The target is a bacterial DUF2249 domain-containing protein.

Target sequence: MSDTEQVLDVRNEPPFRRHELIFRTYQALQPGEGFLLVNDHDPKPLYYQFSAEHAGEFTWDYVETGPDVWRVRIGRTAP

Starting antibody Fv, with heavy (HC) and light (LC) chains each numbered sequentially: VH: EVQLQQSGAELVRPGASVKLSCTASGFTTSSSYSHWVKQRPEQGLEWIGRIQNLFGDTRYAPKFQDKATITADTSSNTAYLQLSSLTSEDTAVYYCTRFGLFGDKPQFYWGQGTTLTVSS VL: DIQMTQTTSSLSASLGDRVTISCRASQDINGYLNWYQQKPDGTVKLLIYYADNLNSGVPSRFSGSGSGTDYSLTISNLEQEDIATYFCQQIDNGVRTFGGGTKVEIK

Here is the predicted structure of the unmutated complex.
């Protein structure tokens, strides 16, 4: 079985749409699922919002830390 | 600038229901969250629950699960708190708050509070 | 649920004093703690987010510190406008709980 991870690349999106796409993707996840966010800068403000609203329910793992490309694996915690 | 305007004071009888409102101005992001907080002098601040304003995803404190219903209307940029089967324990000031991102920083906004009095 | 304890419910201090307000969590909250100021008129503002980050527009005399279960808010040079009740709130768990508050009065 392919282990294809959902990739959400927001670099081509206007800034006002990026957060909506990210949260739409997150809201569709089942427990234990995740996606790879690809961004053009450190998405630290997004991390703070996840921490504020989904504490203990999400995972956040940096895969690539710039300077030009940032990749973060965002997921829902498994039971 | 962002402003949260809450509905006016309410005086209601026990057993009734009430719906409080909180309208945001200057705040347009669809990925914001609204929270409701209850304050009584002897009990301090109690978190009631929150809603993701666009997608409707809700969370409630267990204490309020059967008391409160939180909804949001994106067209009016308004969040609501409905409280059912009112008792004297529901007499309090109710605050709405809204979380949003502005630039690179989290921003939290508080409404002015709505006083609810439950009296026979 | 995570219990948040502010053991000092009220304190009096003189203008210019250094004031420290403590907050203890019933379990490790990993720095996920906010501090709020409630003025006597009921107005509430966020002062500190995530333990030690000063919110925009908040005077630099306010600072936050701590980790694990023990957190503090410090006012380095108490001013008249700082008369208020100060609440901590944990945001590490899905149910956000507040401390009981610490009322600060000028002597």
């Amino acid at each position: 079985m392919s282990d294809t991870e959902q990739v959400l690349d927001v670099r081509n999106e206007p800034p006002f749409r990026r957060h909506e796409l990210i949260f739409r993707t997150y809201q569709a996840l089942q427990p234990g699922e995740g996606f790879l966010l690809v961004n053009d800068h450190d998405p630290k403000p997004l991390y703070y919002q996840f921490s504020a609203e989904h504490a203990g329910e999400f995972t956040w793992d940096y895969v690539e830390t710039g300077p030009d490309v940032w990749r973060v694996r965002i997921g829902r915690t498994a039971p | 600038e962002v402003q949260l305007q809450q509905s006016g004071a309410e005086l209601v009888r026990p057993g009734a229901s009430v719906k409080l409102s909180c309208t945001a101005s200057g705040f347009t992001t669809s990925s914001s969250y609204s929270h409701w907080v209850k304050q009584r002098p002897e009990q301090g601040l109690e978190w009631i629950g929150r809603i993701q304003n666009l997608f409707g995803d809700t969370r409630y404190a267990p204490k309020f699960q059967d008391k409160a219903t939180i909804t949001a209307d994106t067209s009016s940029n308004t969040a609501y708190l409905q409280l059912s089967s009112l008792t004297s324990e529901d007499t309090a000031v109710y605050y709405c708050t809204r979380f949003g991102l502005f630039g690179d920083k989290p921003q939290f906004y508080w409404g002015q509070g709505t006083t609810l009095t439950v009296s026979s | 649920d995570i219990q948040m304890t502010q053991t000092t419910s009220s304190l009096s201090a003189s203008l210019g004093d250094r004031v420290t307000i403590s907050c203890r969590a019933s379990q490790d909250i990993n720095g996920y703690l906010n501090w709020y100021q409630q003025k006597p008129d009921g107005t509430v503002k966020l002062l500190i987010y995530y333990a030690d980050n000063l919110n925009s527009g908040v005077p630099s005399r306010f600072s936050g510190s701590g980790s694990g279960t023990d957190y503090s808010l410090t006012i380095s040079n108490l001013e008249q406008e700082d008369i208020a009740t100060y609440f901590c709130q944990q945001i590490d768990n899905g149910v956000r709980t507040f401390g009981g508050g610490t009322k600060v009065e000028i002597k």

Every structure and effect described here comes from a computed model of the interface, not from measurement.

Round 1. With isoleucine in place of HC Leu101, does the antibody hold the target more tightly?

Prediction: Seemingly not; its grip stays similar. In CDR-H3, either side chain rests against target His19, Pro45 and Gln49, so this patch appears indifferent to where the side chain branches. The starting design remains the parent sequence, on which new mutations are built and judged.

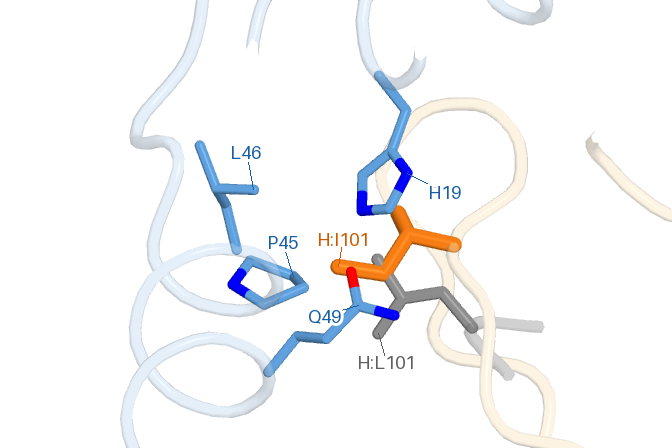
Isoleucine in place of HC Leu101, with the old side chain gray, the new one orange, and target His19, Pro45, Leu46 and Gln49 blue. Throughout, dashed lines are the polar contacts of just the one model drawn; only those that persist from model to model count as bonds in the text.

Round 2. Would serine in place of HC Leu101 make binding weaker or stronger?

Prediction: Weaker, most likely. The variant has no reliable placement on the target, so its contacts are unknown. Since isoleucine is tolerated, serine is probably too small and polar to cover target His19 and Pro45. Leucine stays.

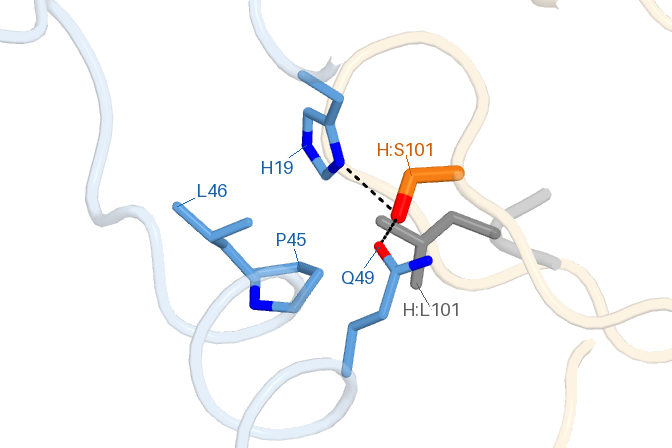
Serine in place of HC Leu101, beside target His19, Pro45, Leu46 and Gln49.

Round 3. If we put phenylalanine in place of HC Tyr33, do we lose affinity?

Prediction: Yes, modelled affinity falls. This CDR-H1 tyrosine lies against target Phe23, Gln49, Glu53 and His54, and hydrogen-bonds to that histidine. Phenylalanine keeps the ring but lacks the hydroxyl, suggesting that the bond matters, although the variant's binding geometry is uncertain. Tyrosine is retained.

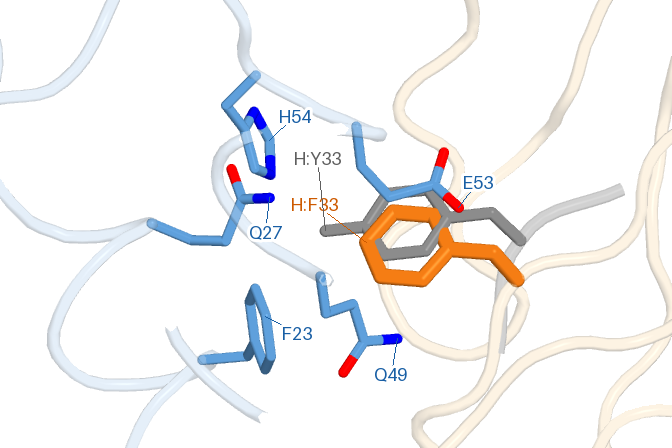
Phenylalanine in place of HC Tyr33, beside target Phe23, Gln49, Glu53 and His54.

Round 4. Does lysine in place of HC Arg50 give a tighter hold?

Prediction: Seemingly not; the grip loosens. From CDR-H2, arginine forms a salt bridge with target Glu53 and a hydrogen bond to its backbone. No trustworthy complex emerges for lysine, but its single amine may be unable to do both jobs of the broad guanidinium group. Arginine stays.

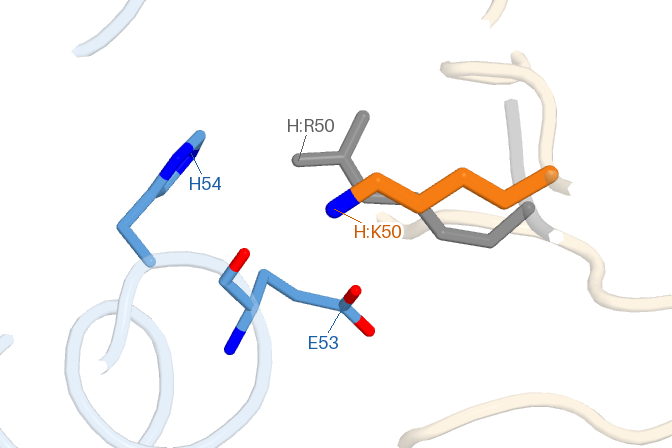
Lysine in place of HC Arg50, near target Glu53 and His54.

Round 5. Would the variant with leucine in place of HC Tyr33 be a weaker or stronger binder than the parent sequence?

Prediction: Weaker, most likely. Leucine offers neither an aromatic ring for target Phe23 nor a hydroxyl for target His54, and its own contacts cannot be assigned. With both replacements set aside, hydrophobic bulk alone seems insufficient here.

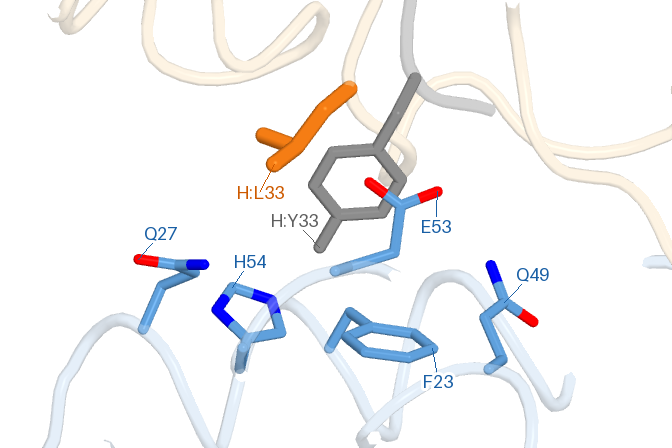
Leucine in place of HC Tyr33, beside target Phe23, Gln49, Glu53 and His54.

Round 6. If we put asparagine in place of HC Phe99, do we lose affinity?

Prediction: No, we are expected to gain it. The CDR-H3 phenylalanine presses against target Gln49 and Glu53, whereas asparagine only grazes them. A small amide may suit these polar neighbours better than a ring that screens them from water without offering hydrogen bonds. HC Asn99 joins the parent sequence.

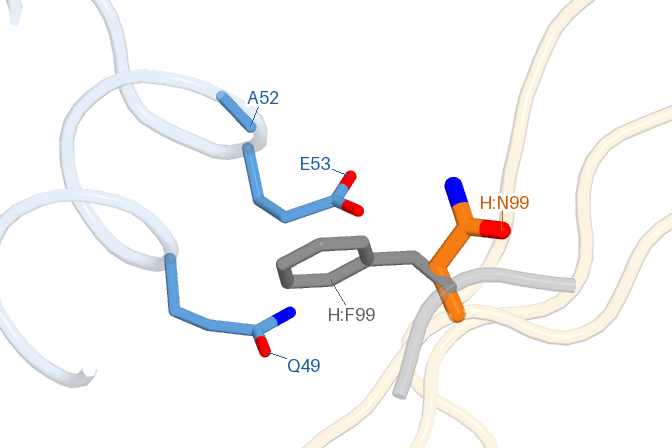
Asparagine in place of HC Phe99, near target Gln49, Ala52 and Glu53.

Round 7. Does tyrosine in place of LC Gly94 tighten the hold on the target?

Prediction: Seemingly not; the grip stays similar. This CDR-L3 glycine has no lasting target contact, and tyrosine merely brushes target Ala55. The ring apparently finds little to engage, and it is not kept.

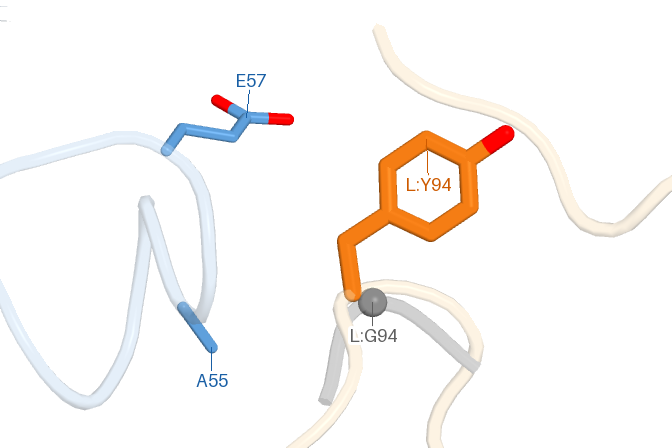
Tyrosine in place of LC Gly94, shown with target Ala55 and Glu57.

Round 8. Would leucine in place of LC Ile91, together with lysine in place of LC Asp92, make binding weaker or stronger?

Prediction: Stronger, most likely. In CDR-L3, isoleucine sits against target Ala52, while leucine only skims target Ser51 and Ala55. LC residue 92 grazes target Ala55 before and after, and HC Ser31 gains a hydrogen bond to target His19. The charge reversal might suit a surface bearing target Glu53 and Glu57, but the local contacts do not explain the gain, and neither mutation can be credited alone. Both are carried forward.

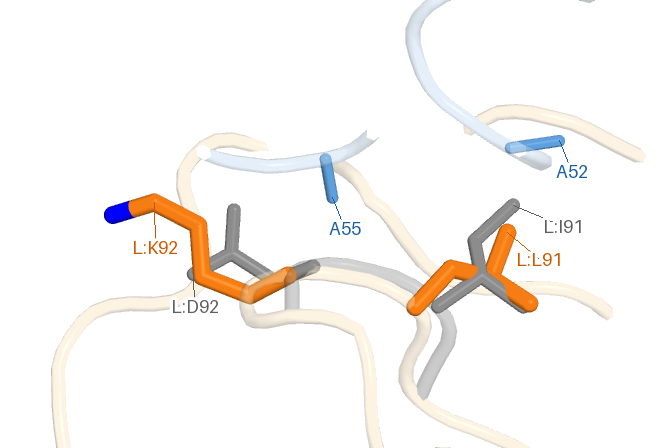
Leucine in place of LC Ile91 and lysine in place of LC Asp92, near target Ala52 and Ala55.

Round 9. If we put isoleucine in place of HC Leu101 in this new parent sequence, do we lose affinity?

Prediction: No, computed affinity is kept. Leucine now covers target His19, Pro45, Leu46 and Gln49. Isoleucine retains all but the proline, and the bond from HC Ser31 to target His19 disappears, with no evident cost. Leucine remains.

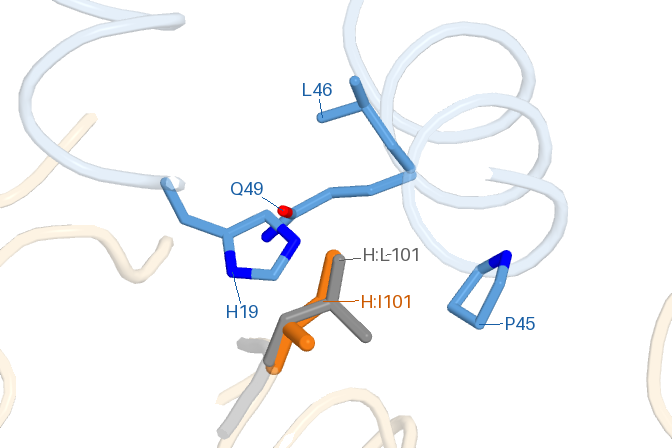
Isoleucine in place of HC Leu101, beside target His19, Pro45, Leu46 and Gln49.

Round 10. With asparagine in place of HC Arg50 and serine in place of LC Tyr49, does the antibody hold on more tightly?

Prediction: Seemingly not; its grip loosens greatly. Short, neutral asparagine cannot reproduce the salt bridge to target Glu53, and serine removes a framework ring that leans on target Tyr48. Either loss could contribute, and the modelled complex is too uncertain to interpret. Neither mutation is kept.

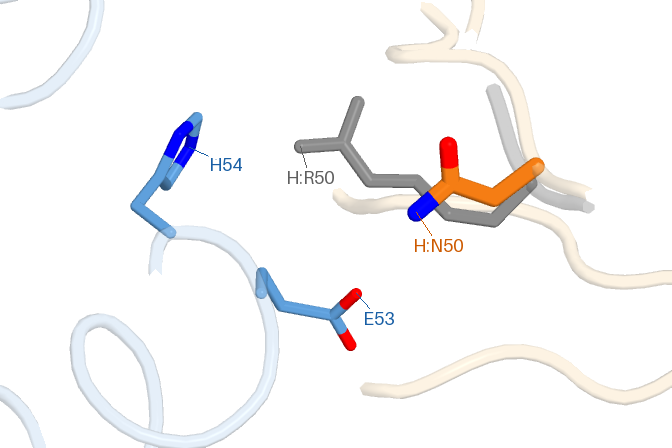
Asparagine in place of HC Arg50, overlaid on the parent sequence's pose near target Glu53 and His54.

Round 11. Would isoleucine in place of HC Leu54, with asparagine in place of HC Asp104, make binding weaker or stronger?

Prediction: Weaker, most likely. The CDR-H2 leucine touches target Glu20, but isoleucine makes no consistent contact. In CDR-H3, asparagine preserves aspartate's packing and hydrogen bond with target His41. Elsewhere, HC Ser31 loses its bond to target His19, and LC Asn53 its contact with target Tyr48. The local changes point toward HC position 54 without isolating it. Both mutations are dropped.

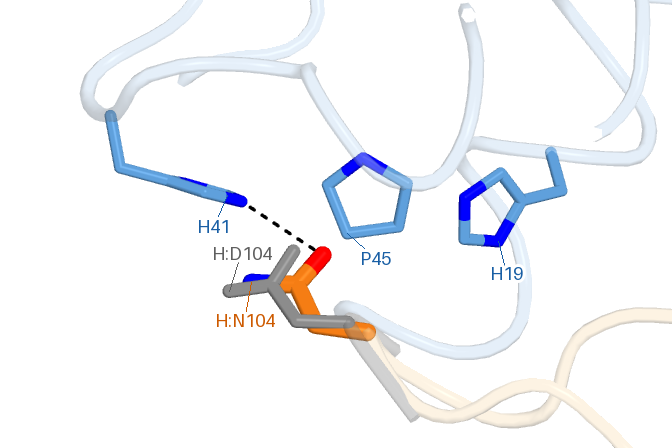
Asparagine in place of HC Asp104, near target His19, His41 and Pro45.

Round 12. If we put leucine in place of LC Tyr50, do we lose affinity?

Prediction: No, affinity is expected to hold. The CDR-L2 tyrosine meets target Tyr47 and Tyr48, while leucine meets target Tyr48 and Ser51. Hydrogen bonds from HC Ser31 to target His19 and from LC Tyr32 to target Tyr47 vanish, but LC Leu91 settles against target Ala52, perhaps compensating. The parent sequence is unchanged.

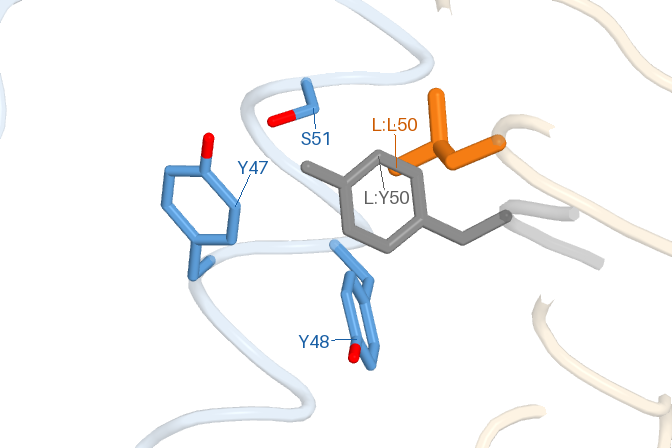
Leucine in place of LC Tyr50, beside target Tyr47, Tyr48 and Ser51.

Round 13. Does the variant with leucine in place of HC Tyr33 and glutamate in place of HC Asp104 grip more tightly?

Prediction: Seemingly not; its grip is far looser, and no dependable arrangement emerges. Leucine again removes the ring and hydroxyl that engage target Phe23 and His54. The longer glutamate may also disturb aspartate's hydrogen bond to target His41, though it is not tested alone. Both are discarded.

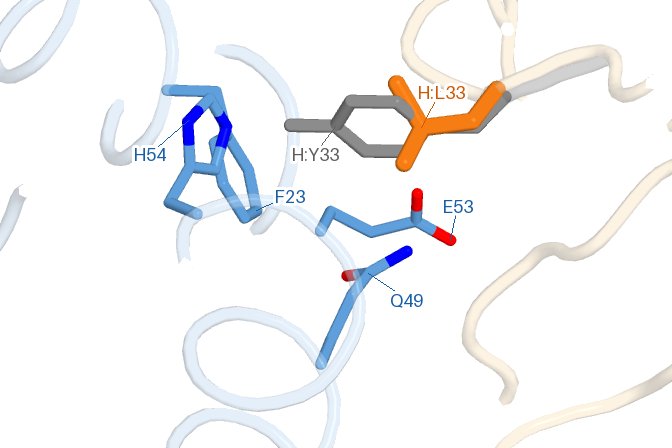
Leucine in place of HC Tyr33, overlaid on the parent sequence's pose beside target Phe23, Gln49, Glu53 and His54.

Round 14. Would glutamine in place of LC Asn53 make binding weaker or stronger?

Prediction: Probably neither; roughly equal. Either CDR-L2 amide lies against target Tyr48, so the extra length seems unimportant. HC Gly103 gains a backbone hydrogen bond to target His19 as HC Ser31 loses its bond there, and LC Leu91 picks up target Ala52. Asparagine stays.

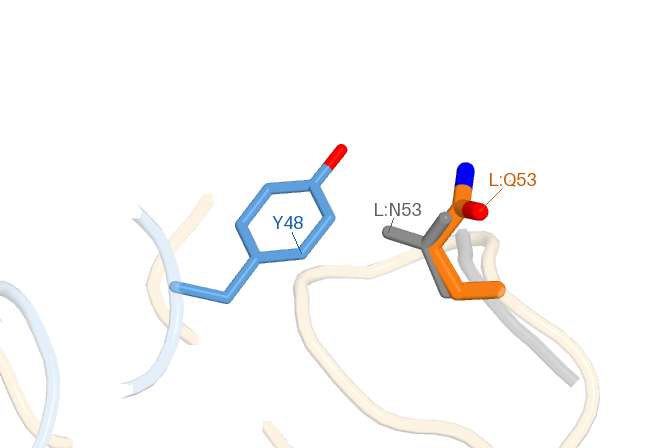
Glutamine in place of LC Asn53, beside target Tyr48.

Round 15. If we put leucine in place of HC Pro106, do we lose affinity?

Prediction: No, modelled affinity rises. The CDR-H3 proline makes no sustained target contact, whereas leucine reaches target Tyr48 and Gln49. That glutamine also gains hydrogen bonds with HC Asn99 and the HC Ser31 backbone, and LC Leu91 meets target Ala52, although HC Ser31 gives up its bond to target His19. Leucine plausibly fills unused space against the helix, and removing proline's constraint may help the loop settle. HC Leu106 enters the parent sequence.

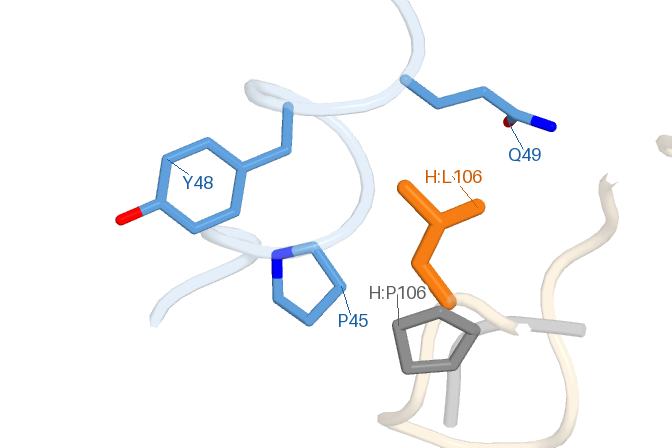
Leucine in place of HC Pro106, near target Pro45, Tyr48 and Gln49.

Round 16. In this background, does tyrosine in place of LC Gly94 give a tighter hold?

Prediction: Seemingly not; the grip loosens. Glycine now brushes target Ala55, while tyrosine finds no stable partner. The contacts do not explain why a mutation that is neutral in round 7 is costly here; the intervening mutations may leave the loop less accommodating. Glycine is retained.

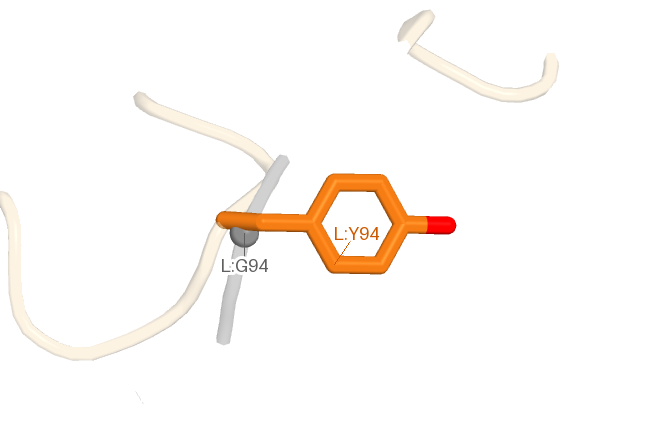
Tyrosine in place of LC Gly94, with no target residue near enough to draw.

Round 17. Would phenylalanine in place of HC Gln52 make binding weaker or stronger?

Prediction: Weaker, most likely. The CDR-H2 glutamine lightly touches target Phe23 and Gln27. The new ring packs against target Phe23, but the HC Ser31 backbone loses its hydrogen bond to target Gln49. The added bulk may nudge neighbouring CDR-H1 out of position. Glutamine stays.

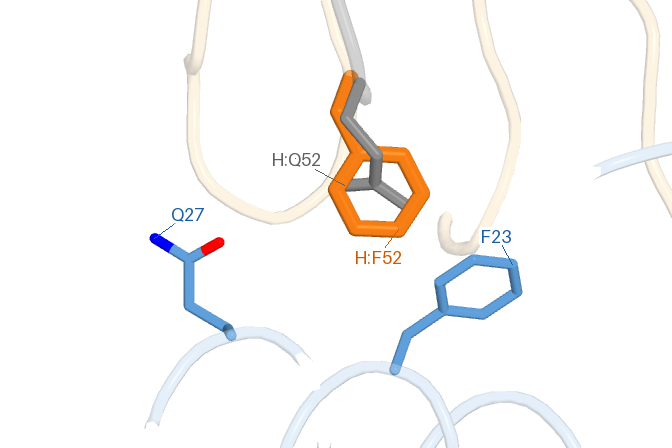
Phenylalanine in place of HC Gln52, beside target Phe23 and Gln27.

Round 18. If we put asparagine in place of HC Asp104 and glutamate in place of HC Gln107, do we lose affinity?

Prediction: No, computed affinity is kept. Asparagine maintains the packing and hydrogen bond with target His41 and adds contact with target Pro45, suggesting that a charge is unnecessary there. HC residue 107, also in CDR-H3, has no regular target contact in either form. Neither mutation is adopted.

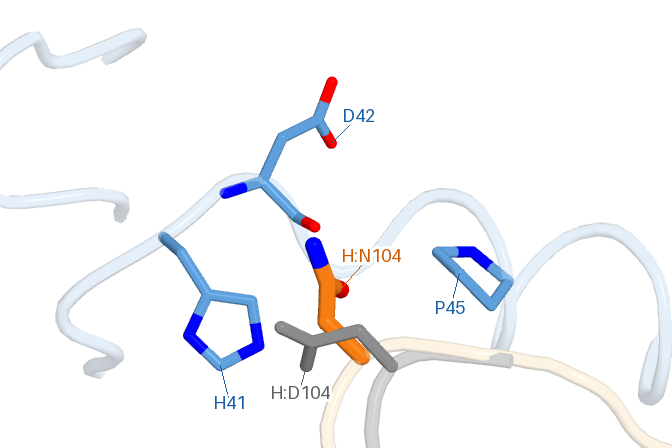
Asparagine in place of HC Asp104, near target His41, Asp42 and Pro45.

The best design is that of round 15, predicted to bind far better than the start. It carries asparagine in place of HC Phe99, leucine in place of HC Pro106, leucine in place of LC Ile91 and lysine in place of LC Asp92.

Final sequence: VH: EVQLQQSGAELVRPGASVKLSCTASGFTTSSSYSHWVKQRPEQGLEWIGRIQNLFGDTRYAPKFQDKATITADTSSNTAYLQLSSLTSEDTAVYYCTRNGLFGDKLQFYWGQGTTLTVSS VL: DIQMTQTTSSLSASLGDRVTISCRASQDINGYLNWYQQKPDGTVKLLIYYADNLNSGVPSRFSGSGSGTDYSLTISNLEQEDIATYFCQQLKNGVRTFGGGTKVEIK

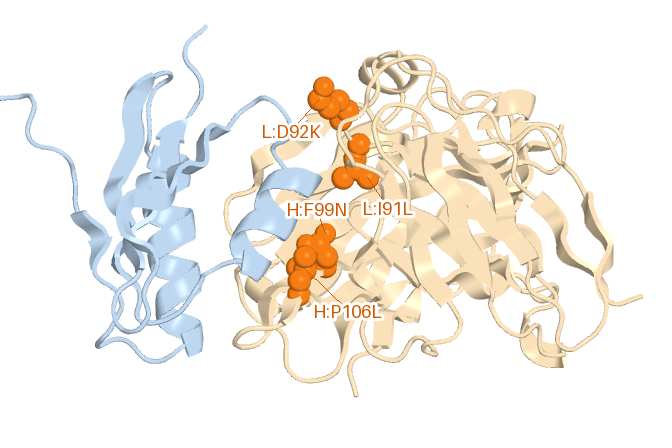
The whole final complex, with the target pale blue, the antibody pale orange and side chains that differ from the start as orange spheres.

The predictions favor a binder that surrounds target Glu53 with polar partners: salt bridges from HC Arg50 and LC Arg96, and hydrogen bonds from HC His35 and HC Asn99, whose small amide also bonds to target Gln49. Beside this network, they favor tyrosine at HC 33 for target Phe23 and His54, leucine or isoleucine at HC 101 for the patch around target His19 and Leu46, and leucine at HC 106 for target Tyr48 and Gln49. LC Leu91 and Lys92 are favored as a pair. There appears to be more freedom at LC 50 and 53, and at HC 104, where either aspartate or asparagine bonds to target His41.

The predictions argue against replacing HC Arg50 or Tyr33, even conservatively, and against serine at HC 101. They also discourage phenylalanine at HC 52 or 99 and tyrosine at LC 94: on this target, a large ring can make extra contact without improving expected binding.